The target was a DUF86 domain-containing protein from Thermofilum: MTSPGEPRINKEYVLSVVAEARDSISFVKKVSQKPFDSLSDAEKYAIRYHLIIIAEALASIALHLCRNMLSQRPETPSHAVRLLADNNIIPGEVAEDILRFLRMRNLLVHRYWTVDDRKIYENIKSDFNSIENFLEVVLEIVRGEI

The starting antibody Fv, with heavy (H:) and light (L:) chains each numbered sequentially, was: VH: QVQLQHSGGGLEQPGGSLRISCAASGFTFSNYQFSWVRQAPGKGLQWVSTIWVPPSYTHYADSVRGRFTVSRDTSKNMVYLQMNSLRVEDTALYYCVKMQYKFEFWGQGTLVTVSS VL: DIQMTQSPATLSVSPGETVTLSCRASQSIFSYRAWYRHKAGQAPMILVSGTSTLGSGAPARFSGSGYGTEFTLTITSLQSEDFAVYYCLQQFSERQTFGQGTKVEVK

Predicted starting complex, target first:
């Protein structure tokens, strides 16, 4: 056996973070069935809040996988996502979509978003497809660790 | 020790079918994606197909899409390439590849010959 | 599909030399590429992937660089086992593509 020992993924942690992300994705999907112009301010704030939760979940998972599968400690979530793609755990296309989503999260935290809310709303479906693909890979990794 | 053992190669006629296989051992099978890469005589490497960690997540080169199907059987640690409607240009040495972090490993290859 | 174009097609060099191989993508692939060495009669060996990650078992004399569409593989102090064909592979798209190869041969 010349391989390193098996990765030490914290299954309960990862499963709970994936579940939280999926709950937030489901919420945003339900609310975003309306036209943007019919959203209340409360609904816009709730979407923003859940997008931040989703981004934090992705960041946490990516950092965890780099540490426990790749034995690397990237300093930022963006670096972690790039490392996962560089190591062929996810396709480069999926990684770049997740990186764009993480940058969007930074804008939500540091900027008033009234003008950009529509742009964010228009990109939700595409962003969620890549996020869901990533979460499926993570779940299969966790199952393989069992 | 990581091993990828090939089987199922051989001679077929154009229009025929053949299934080639790759038996994996020495690592946790379900953690990794697998690819098929081929090299025709006198030619370079050509990516054929990938099956990703989610088993429904599969992709194919244009030259084989609709004719080849990649699959895996986690209970047997096997990766398969089902090749239908074979053409002479499918003649090649076919490699099974484990293509994930630090553990990229290539099998020895199996020869598929398609001729009249 | 994304085309990967390697240059030169053939390179004649002496042992001990430092060589640089080039690969150009038909569109940006960011840093999502790998380099392989393929000796006749053996399976290909990964040398470099991603932003410069050395493959398992690859000698330290190999290094990769590049971003976007232009990529290089550098071999310092070329050894006898380095006379082989080298391939670049883009892994940005779900439909991966190899370059046509560069043959490195003894002068």
């Amino acid at each position: 056996m010349t391989s390193p020992g098996e990765p030490r993924i914290n299954k309960e942690y990862v499963l709970s973070v994936v579940a939280e992300a999926r709950d937030s994705i489901s919420f945003v999907k339900k609310v975003s069935q309306k036209p943007f112009d019919s959203l209340s301010d409360a609904e816009k704030y709730a979407i923003r809040y859940h997008l931040i939760i989703i981004a934090e979940a992705l960041a946490s998972i990516a950092l965890h996988l780099c540490r426990n599968m790749l034995s690397q400690r990237p300093e930022t979530p963006s670096h972690a996502v790039r490392l996962l793609a560089d190591n062929n755990i996810i396709p480069g296309e999926v990684a770049e979509d997740i990186l764009r989503f993480l940058r969007m999260r930074n804008l939500l935290v540091h900027r008033y978003w009234t003008v950009d809310d529509r742009k964010i709303y228009e990109n939700i479906k595409s962003d969620f497809n890549s996020i869901e693909n990533f979460l499926e890979v993570v779940l299969e990794i966790v199952r393989g660790e069992i | 020790q990581v091993q990828l053992q090939h089987s199922g190669g051989g001679l077929e006629q154009p229009g025929g079918s053949l299934r080639i296989s790759c038996a994996a051992s020495g690592f946790t099978f379900s953690n990794y994606q697998f690819s098929w890469v081929r090299q025709a005589p006198g030619k370079g490497l050509q990516w054929v197909s990938t099956i990703w960690v989610p088993p429904s997540y599969t992709h194919y080169a244009d030259s084989v899409r609709g004719r080849f199907t990649v699959s895996r059987d986690t209970s047997k640690n096997m990766v398969y390439l089902q090749m239908n409607s074979l053409r002479v240009e499918d003649t090649a040495l076919y490699y099974c590849v484990k293509m994930q972090y630090k553990f990229e490993f290539w099998g020895q290859g199996t020869l598929v010959t398609v001729s009249s | 599909d994304i085309q990967m174009t390697q240059s030169p097609a053939t390179l004649s060099v002496s042992p001990g030399e430092t060589v640089t191989l080039s690969c150009r993508a038909s569109q940006s692939i960011f840093s999502y590429r790998a380099w392989y060495r393929h000796k006749a009669g053996q399976a290909p060996m990964i040398l470099v992937s991603g932003t410069s990650t050395l493959g398992s078992g690859a000698p330290a004399r190999f290094s990769g660089s590049g971003y976007g569409t232009e990529f290089t593989l550098t071999i310092t102090s070329l050894q006898s086992e380095d006379f082989a064909v080298y391939y670049c592979l883009q892994q940005f798209s779900e439909r991966q593509t190899f370059g046509q190869g560069t043959k490195v041969e003894v002068k």

Every structure and binding effect described here was computed rather than measured.

The first step, L:Gln91→Leu + L:Ser93→Tyr, left the predicted hold on the target much looser than in the starting design. L:Gln91 had only grazed target Asn88 and Gly92, and L:Ser93 had grazed target Glu93. The variant could not be placed reliably, so its contacts were unknown. Greasier side chains may have suited this polar patch poorly, but the faint original contacts did not explain so large a loss.

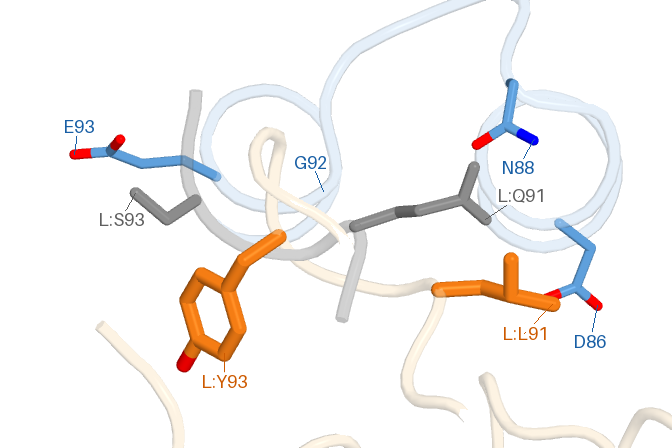
L:Gln91→Leu + L:Ser93→Tyr near target Asn88, Gly92 and Glu93, with old side chains gray, new ones orange and target residues blue. The close-ups each come from a single predicted structure, whose polar contacts are dashed; the description keeps to bonds found in a majority of the models.

Next came H:Val53→Ile + H:Tyr101→Glu, and the prediction was sharply reduced binding. H:Tyr101 had rested against target Asn87, while H:Val53 had scarcely reached target Glu140 and Ile141. No dependable binding mode emerged. Putting a carboxylate in place of a ring, close to target Asp86, was a plausible cost, though it could not be separated from the larger isoleucine.

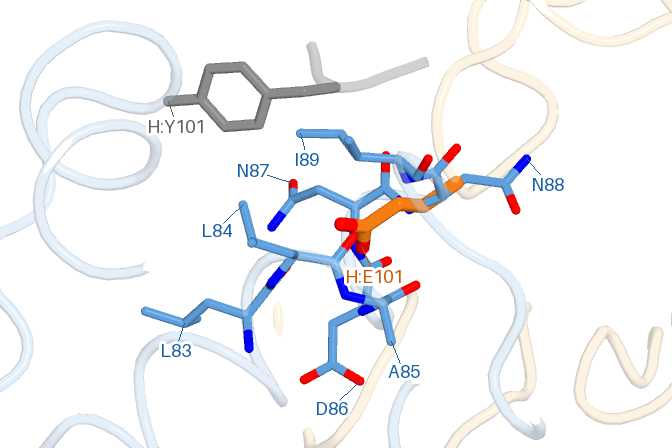
H:Tyr101→Glu, overlaid on the earlier pose, near target Asp86, Asn87 and Asn88.

H:Met99→His + L:Gly50→Arg rendered the modelled antibody far less potent at binding than the parent sequence, which was still the starting design. The methionine had brushed target Asn88 and the glycine target Asp86. An arginine might in principle pair with that aspartate, but there was no trustworthy pose to support the idea, and a glycine site may have lacked room for it.

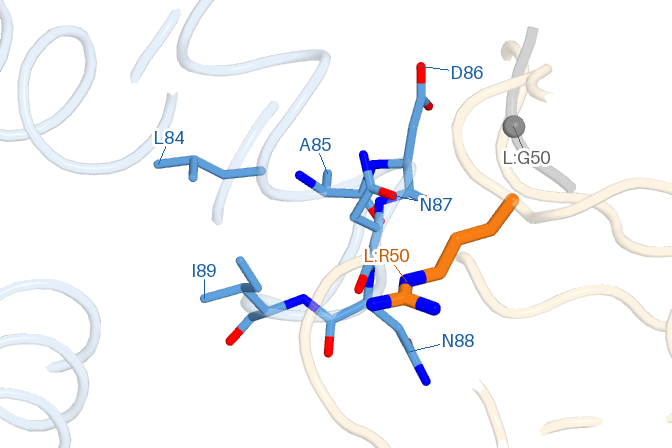
L:Gly50→Arg, overlaid on the earlier pose, near target Ala85, Asp86 and Asn87.

H:Thr28→Pro + L:Tyr32→Gly, compared with the parent sequence, was predicted to reduce affinity greatly. H:Thr28 had made only glancing contact with target Glu6, whereas L:Tyr32 had lain against target Ala85, Gly92 and Glu96 and hydrogen-bonded to that glutamate. The new complex was uncertain, but glycine could supply neither ring nor hydroxyl, making it the likelier cause.

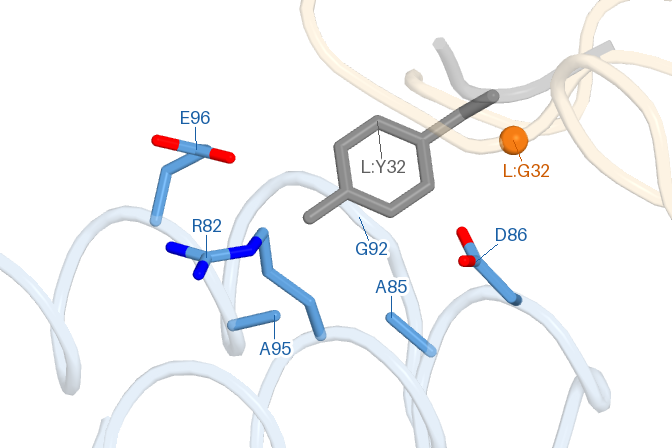
L:Tyr32→Gly, overlaid on the earlier pose, facing target Ala85, Gly92 and Glu96.

H:Pro55→His + L:Gln91→Ser came out weaker than the parent sequence in the calculation. H:Pro55 had just reached target Glu140, and L:Gln91 had its light contacts with target Asn88 and Gly92. Losing the proline might have relaxed CDR-H2, but with the variant's placement unresolved, the contacts offered no firm explanation.

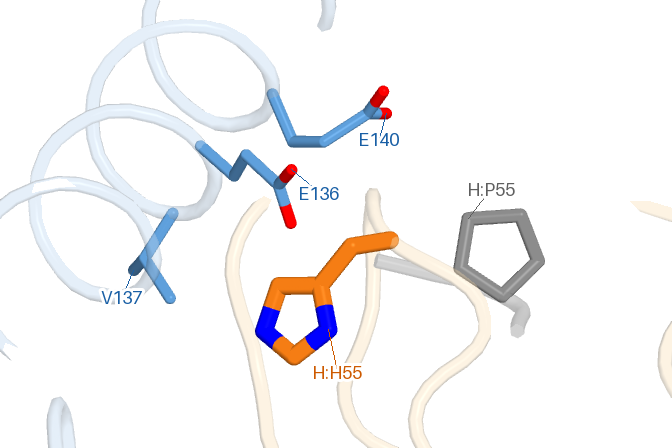
H:Pro55→His, overlaid on the earlier pose, near target Glu136, Val137 and Glu140.

The H:Tyr101→Lys + L:Ser31→Leu variant was a much weaker predicted binder than the parent sequence. L:Ser31 had no consistent target contact to lose, but the ring against target Asn87 was removed again, and no clear pose resulted. Both charges had now fared badly at H:101, suggesting a preference for neutral packing, although each had come with a second mutation.

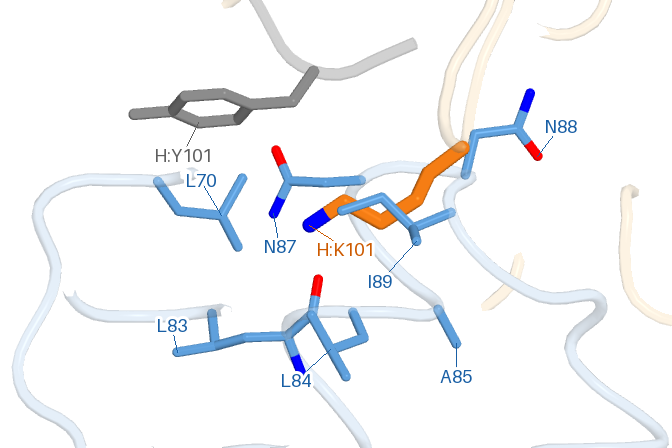
H:Tyr101→Lys, overlaid on the earlier pose, near target Leu70, Asn87 and Asn88.

H:Ser30→Asp + L:Tyr32→Asp left the computed grip far looser than that of the parent sequence. H:Ser30 had merely skimmed target Gly144. Aspartate at L:32 gave up the aromatic surface and put an acid where tyrosine had hydrogen-bonded to target Glu96. Repulsion was a reasonable inference, though the model was too uncertain to show it.

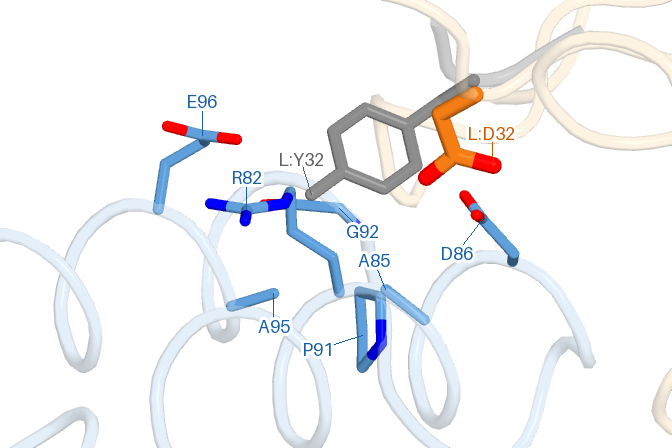
L:Tyr32→Asp, overlaid on the earlier pose, facing target Ala85, Gly92 and Glu96.

For L:Tyr32→Phe + L:Glu94→Gly, the predicted verdict was a large drop in binding from the parent sequence. Phenylalanine kept the ring but lacked the hydroxyl for bonding to target Glu96. L:Glu94 had leaned on target Pro91 and made a backbone hydrogen bond to target Glu93, despite their like charges. With no settled pose, either the missing hydroxyl or a more flexible CDR-L3 could have been responsible.

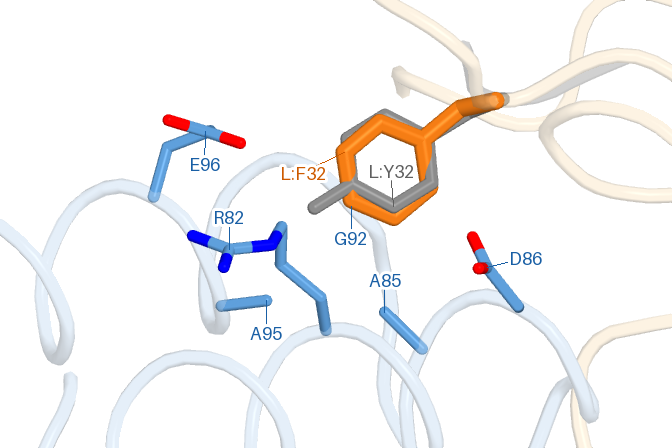
L:Tyr32→Phe, overlaid on the earlier pose, facing target Ala85, Gly92 and Glu96.

H:Pro54→Met + L:Phe92→Leu made the antibody a less potent binder than the parent sequence, by the model's estimate. H:Pro54 had sat against target Val137 and Glu140. L:Phe92 had covered target Gly92, Glu93 and Glu96, with a main-chain hydrogen bond to Glu93. The new contacts could not be assigned, but both replacements were hydrophobic, hinting that shape mattered at one or both sites.

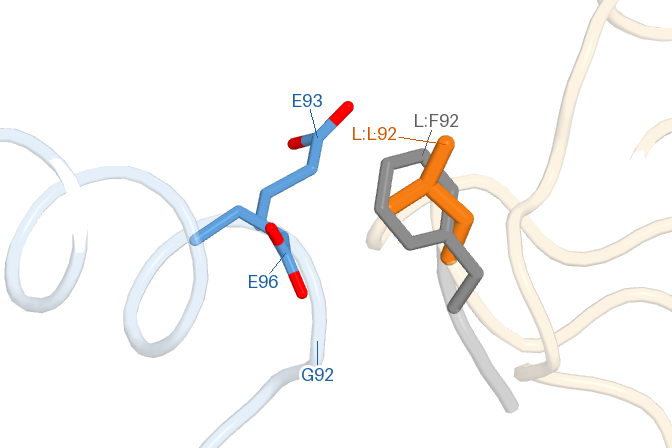
L:Phe92→Leu beside target Gly92, Glu93 and Glu96.

H:Phe103→Gln + L:Phe92→Arg was expected to lower affinity severely relative to the parent sequence. Arginine might seem a natural partner for target Glu93 and Glu96, yet no convincing complex formed in the model. The flat phenyl ring may have fitted that helix better. H:Phe103 had no stable target contact, so any cost there was probably indirect, perhaps through support of CDR-H3.

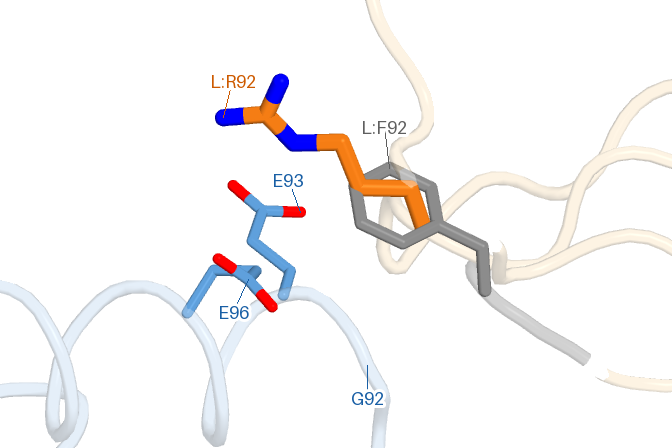
L:Phe92→Arg beside target Gly92, Glu93 and Glu96.

Set against the parent sequence, H:Gln100→Tyr + L:Phe92→Pro was computed to be weaker. H:Gln100 had lightly touched target Asn87 and Asn88, and where the tyrosine went was unclear because the pose was unreliable. Proline at L:92 removed the ring and constrained the backbone, which may have disturbed the main-chain bond to target Glu93.

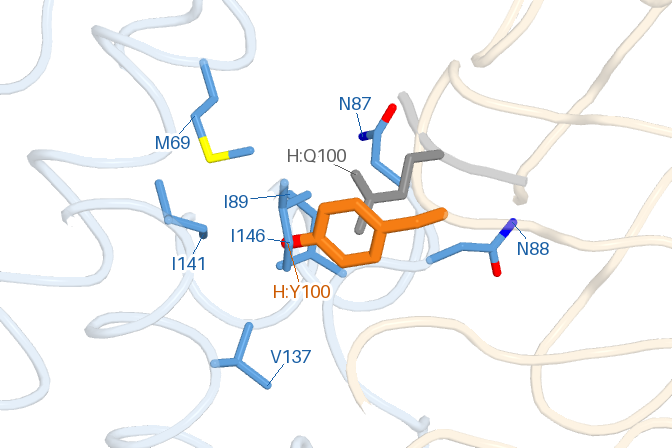
H:Gln100→Tyr near target Met69, Asn87, Asn88 and Ile141.

The H:Tyr101→Leu + L:Gln91→Lys variant was a far stronger predicted binder than the parent sequence, and replaced it. Leucine kept the packing against target Asn87, consistent with H:101 needing an uncharged surface but not necessarily a ring. L:Lys91 made a backbone-to-backbone hydrogen bond with target Gly92, which glutamine had only grazed, and H:Tyr57 gained contact with target Asn133. Since the new bond did not use the lysine's charge, better seating of the loops seemed plausible, but neither mutation could be credited alone.

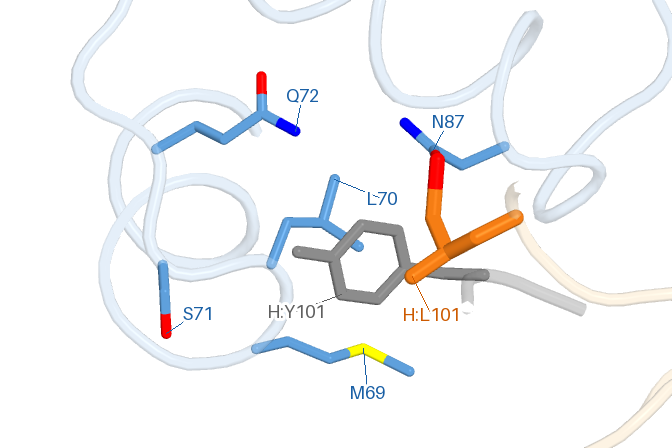
H:Tyr101→Leu near target Met69, Leu70 and Asn87.

H:Tyr57→Leu + L:Phe92→Ile left the modelled hold much looser than in the new parent sequence. H:Tyr57 had spanned target Pro91, Asn133 and Val137, while L:Phe92 had retained its packing and its backbone bond to target Glu93. The variant had no well-defined placement, and the smaller aliphatic side chains probably could not cover the same surfaces. Every replacement of L:Phe92 had accompanied a loss, though none was made singly.

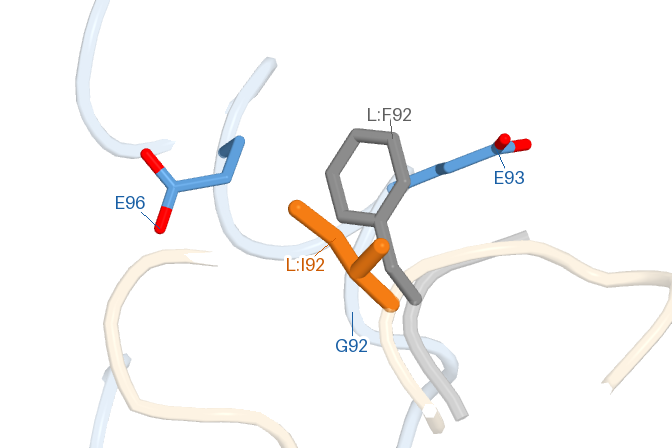
L:Phe92→Ile beside target Gly92, Glu93 and Glu96.

Next came H:Tyr32→Leu + L:Phe30→Tyr, and the prediction was enhanced binding, so both joined the parent sequence. L:Tyr30 lay against target Glu96 as phenylalanine had, and neither residue at H:32 held a steady target contact at this stage. The gains appeared elsewhere: H:Leu101 added packing against target Leu70 and a backbone hydrogen bond to target Asn88, and L:Thr51 hydrogen-bonded to target Asp86. The mutated residues' own contacts did not explain the improvement, which may have reflected a small shift of the whole interface.

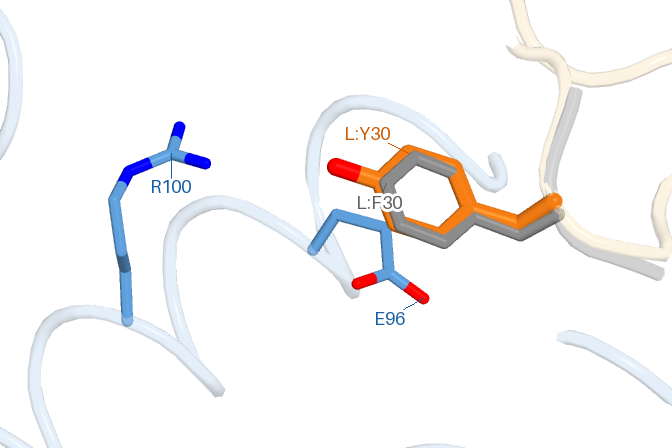
L:Phe30→Tyr beside target Glu96 and Arg100.

H:Val53→Ala + L:Glu94→Ser rendered the antibody more potent in predicted binding than the parent sequence, and both were carried forward. L:Glu94 had rested on target Pro91 with its charge close to target Glu93. Serine gave up that packing but hydrogen-bonded to Glu93 through both backbone and side chain. H:Val53 had by now packed against target Glu140, whereas alanine only skimmed Val137 and Glu140. Trading a repelling acid for a hydrogen-bond donor was the most natural explanation, although the alanine could have contributed.

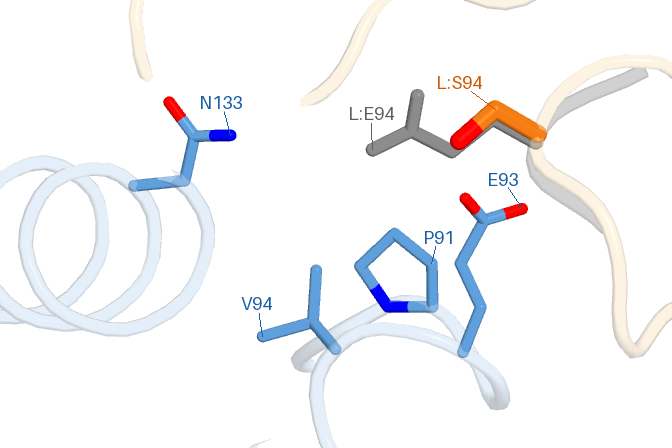
L:Glu94→Ser near target Pro91, Glu93 and Val94.

H:Lys102→Arg + H:Phe103→Thr was predicted to leave affinity about level with the parent sequence, and was not kept. Lysine had brushed target Asp86, Asn87 and Asn88, whereas arginine made a backbone hydrogen bond to Asn87. H:103 had no lasting target contact with either side chain. Elsewhere H:Phe29 reached target Glu145, H:Leu101 reached target Met69, and L:Lys91 bonded to target Asn88. However, H:Leu101 lost its packing on target Asn87 and its backbone bond to Asn88, so gains and losses apparently cancelled.

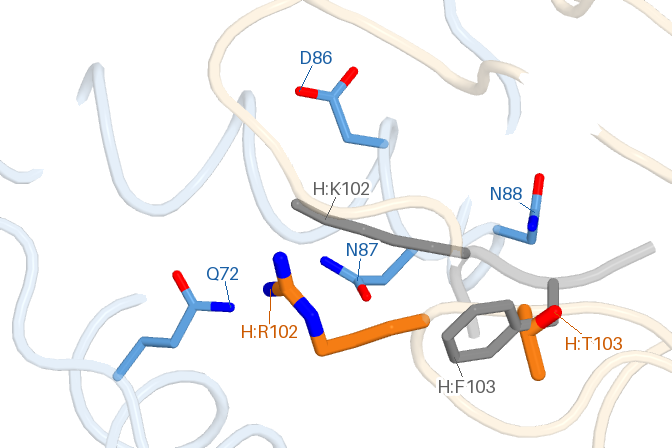
H:Lys102→Arg + H:Phe103→Thr near target Asp86, Asn87 and Asn88.

The best design, predicted to bind far better than the start, carried H:Tyr32→Leu + H:Val53→Ala + H:Tyr101→Leu + L:Phe30→Tyr + L:Gln91→Lys + L:Glu94→Ser. Its interface was modelled with confidence, and its sequence was: VH: QVQLQHSGGGLEQPGGSLRISCAASGFTFSNLQFSWVRQAPGKGLQWVSTIWAPPSYTHYADSVRGRFTVSRDTSKNMVYLQMNSLRVEDTALYYCVKMQLKFEFWGQGTLVTVSS VL: DIQMTQSPATLSVSPGETVTLSCRASQSIYSYRAWYRHKAGQAPMILVSGTSTLGSGAPARFSGSGYGTEFTLTITSLQSEDFAVYYCLQKFSSRQTFGQGTKVEVK

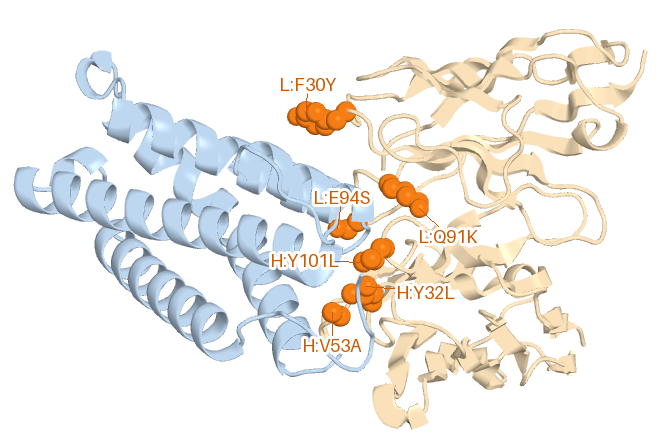
The final complex, with the target pale blue, the antibody pale orange and side chains that differ from the start as orange spheres.

Overall, the predictions favored aromatic rings and neutral hydrogen-bond donors against the target's acidic helix from Gly92 to Glu96. L:Tyr32 supplied packing and a bond to target Glu96, with L:Tyr30 alongside. L:Phe92 supplied a ring and a backbone bond to target Glu93, and the small, polar L:Ser94 bonded to the same glutamate. Lysine was the preferred residue among those tried at L:91.

On the heavy chain, the models favored aromatic H:Trp52 and H:Tyr57 around target Pro91, compact H:Pro54 against the target helix bearing Val137 and Glu140, and uncharged H:Met99 and H:Leu101 at the target's Asn87–Asn88 loop. In the final complex, H:Phe29 and H:Leu32 also covered target Met69, the leucine reached target Ile141, and H:Thr28 met target Pro4.

The predictions disfavored designs that replaced L:Tyr32 or L:Phe92, even conservatively, put a charge at H:101, or shrank H:Tyr57, and they argued against an acid facing target Glu93 or Glu96. Adding arginine near the target's acids was no shortcut. Because every step changed two residues, these preferences remained inferences, best supported where several substitutions pointed the same way.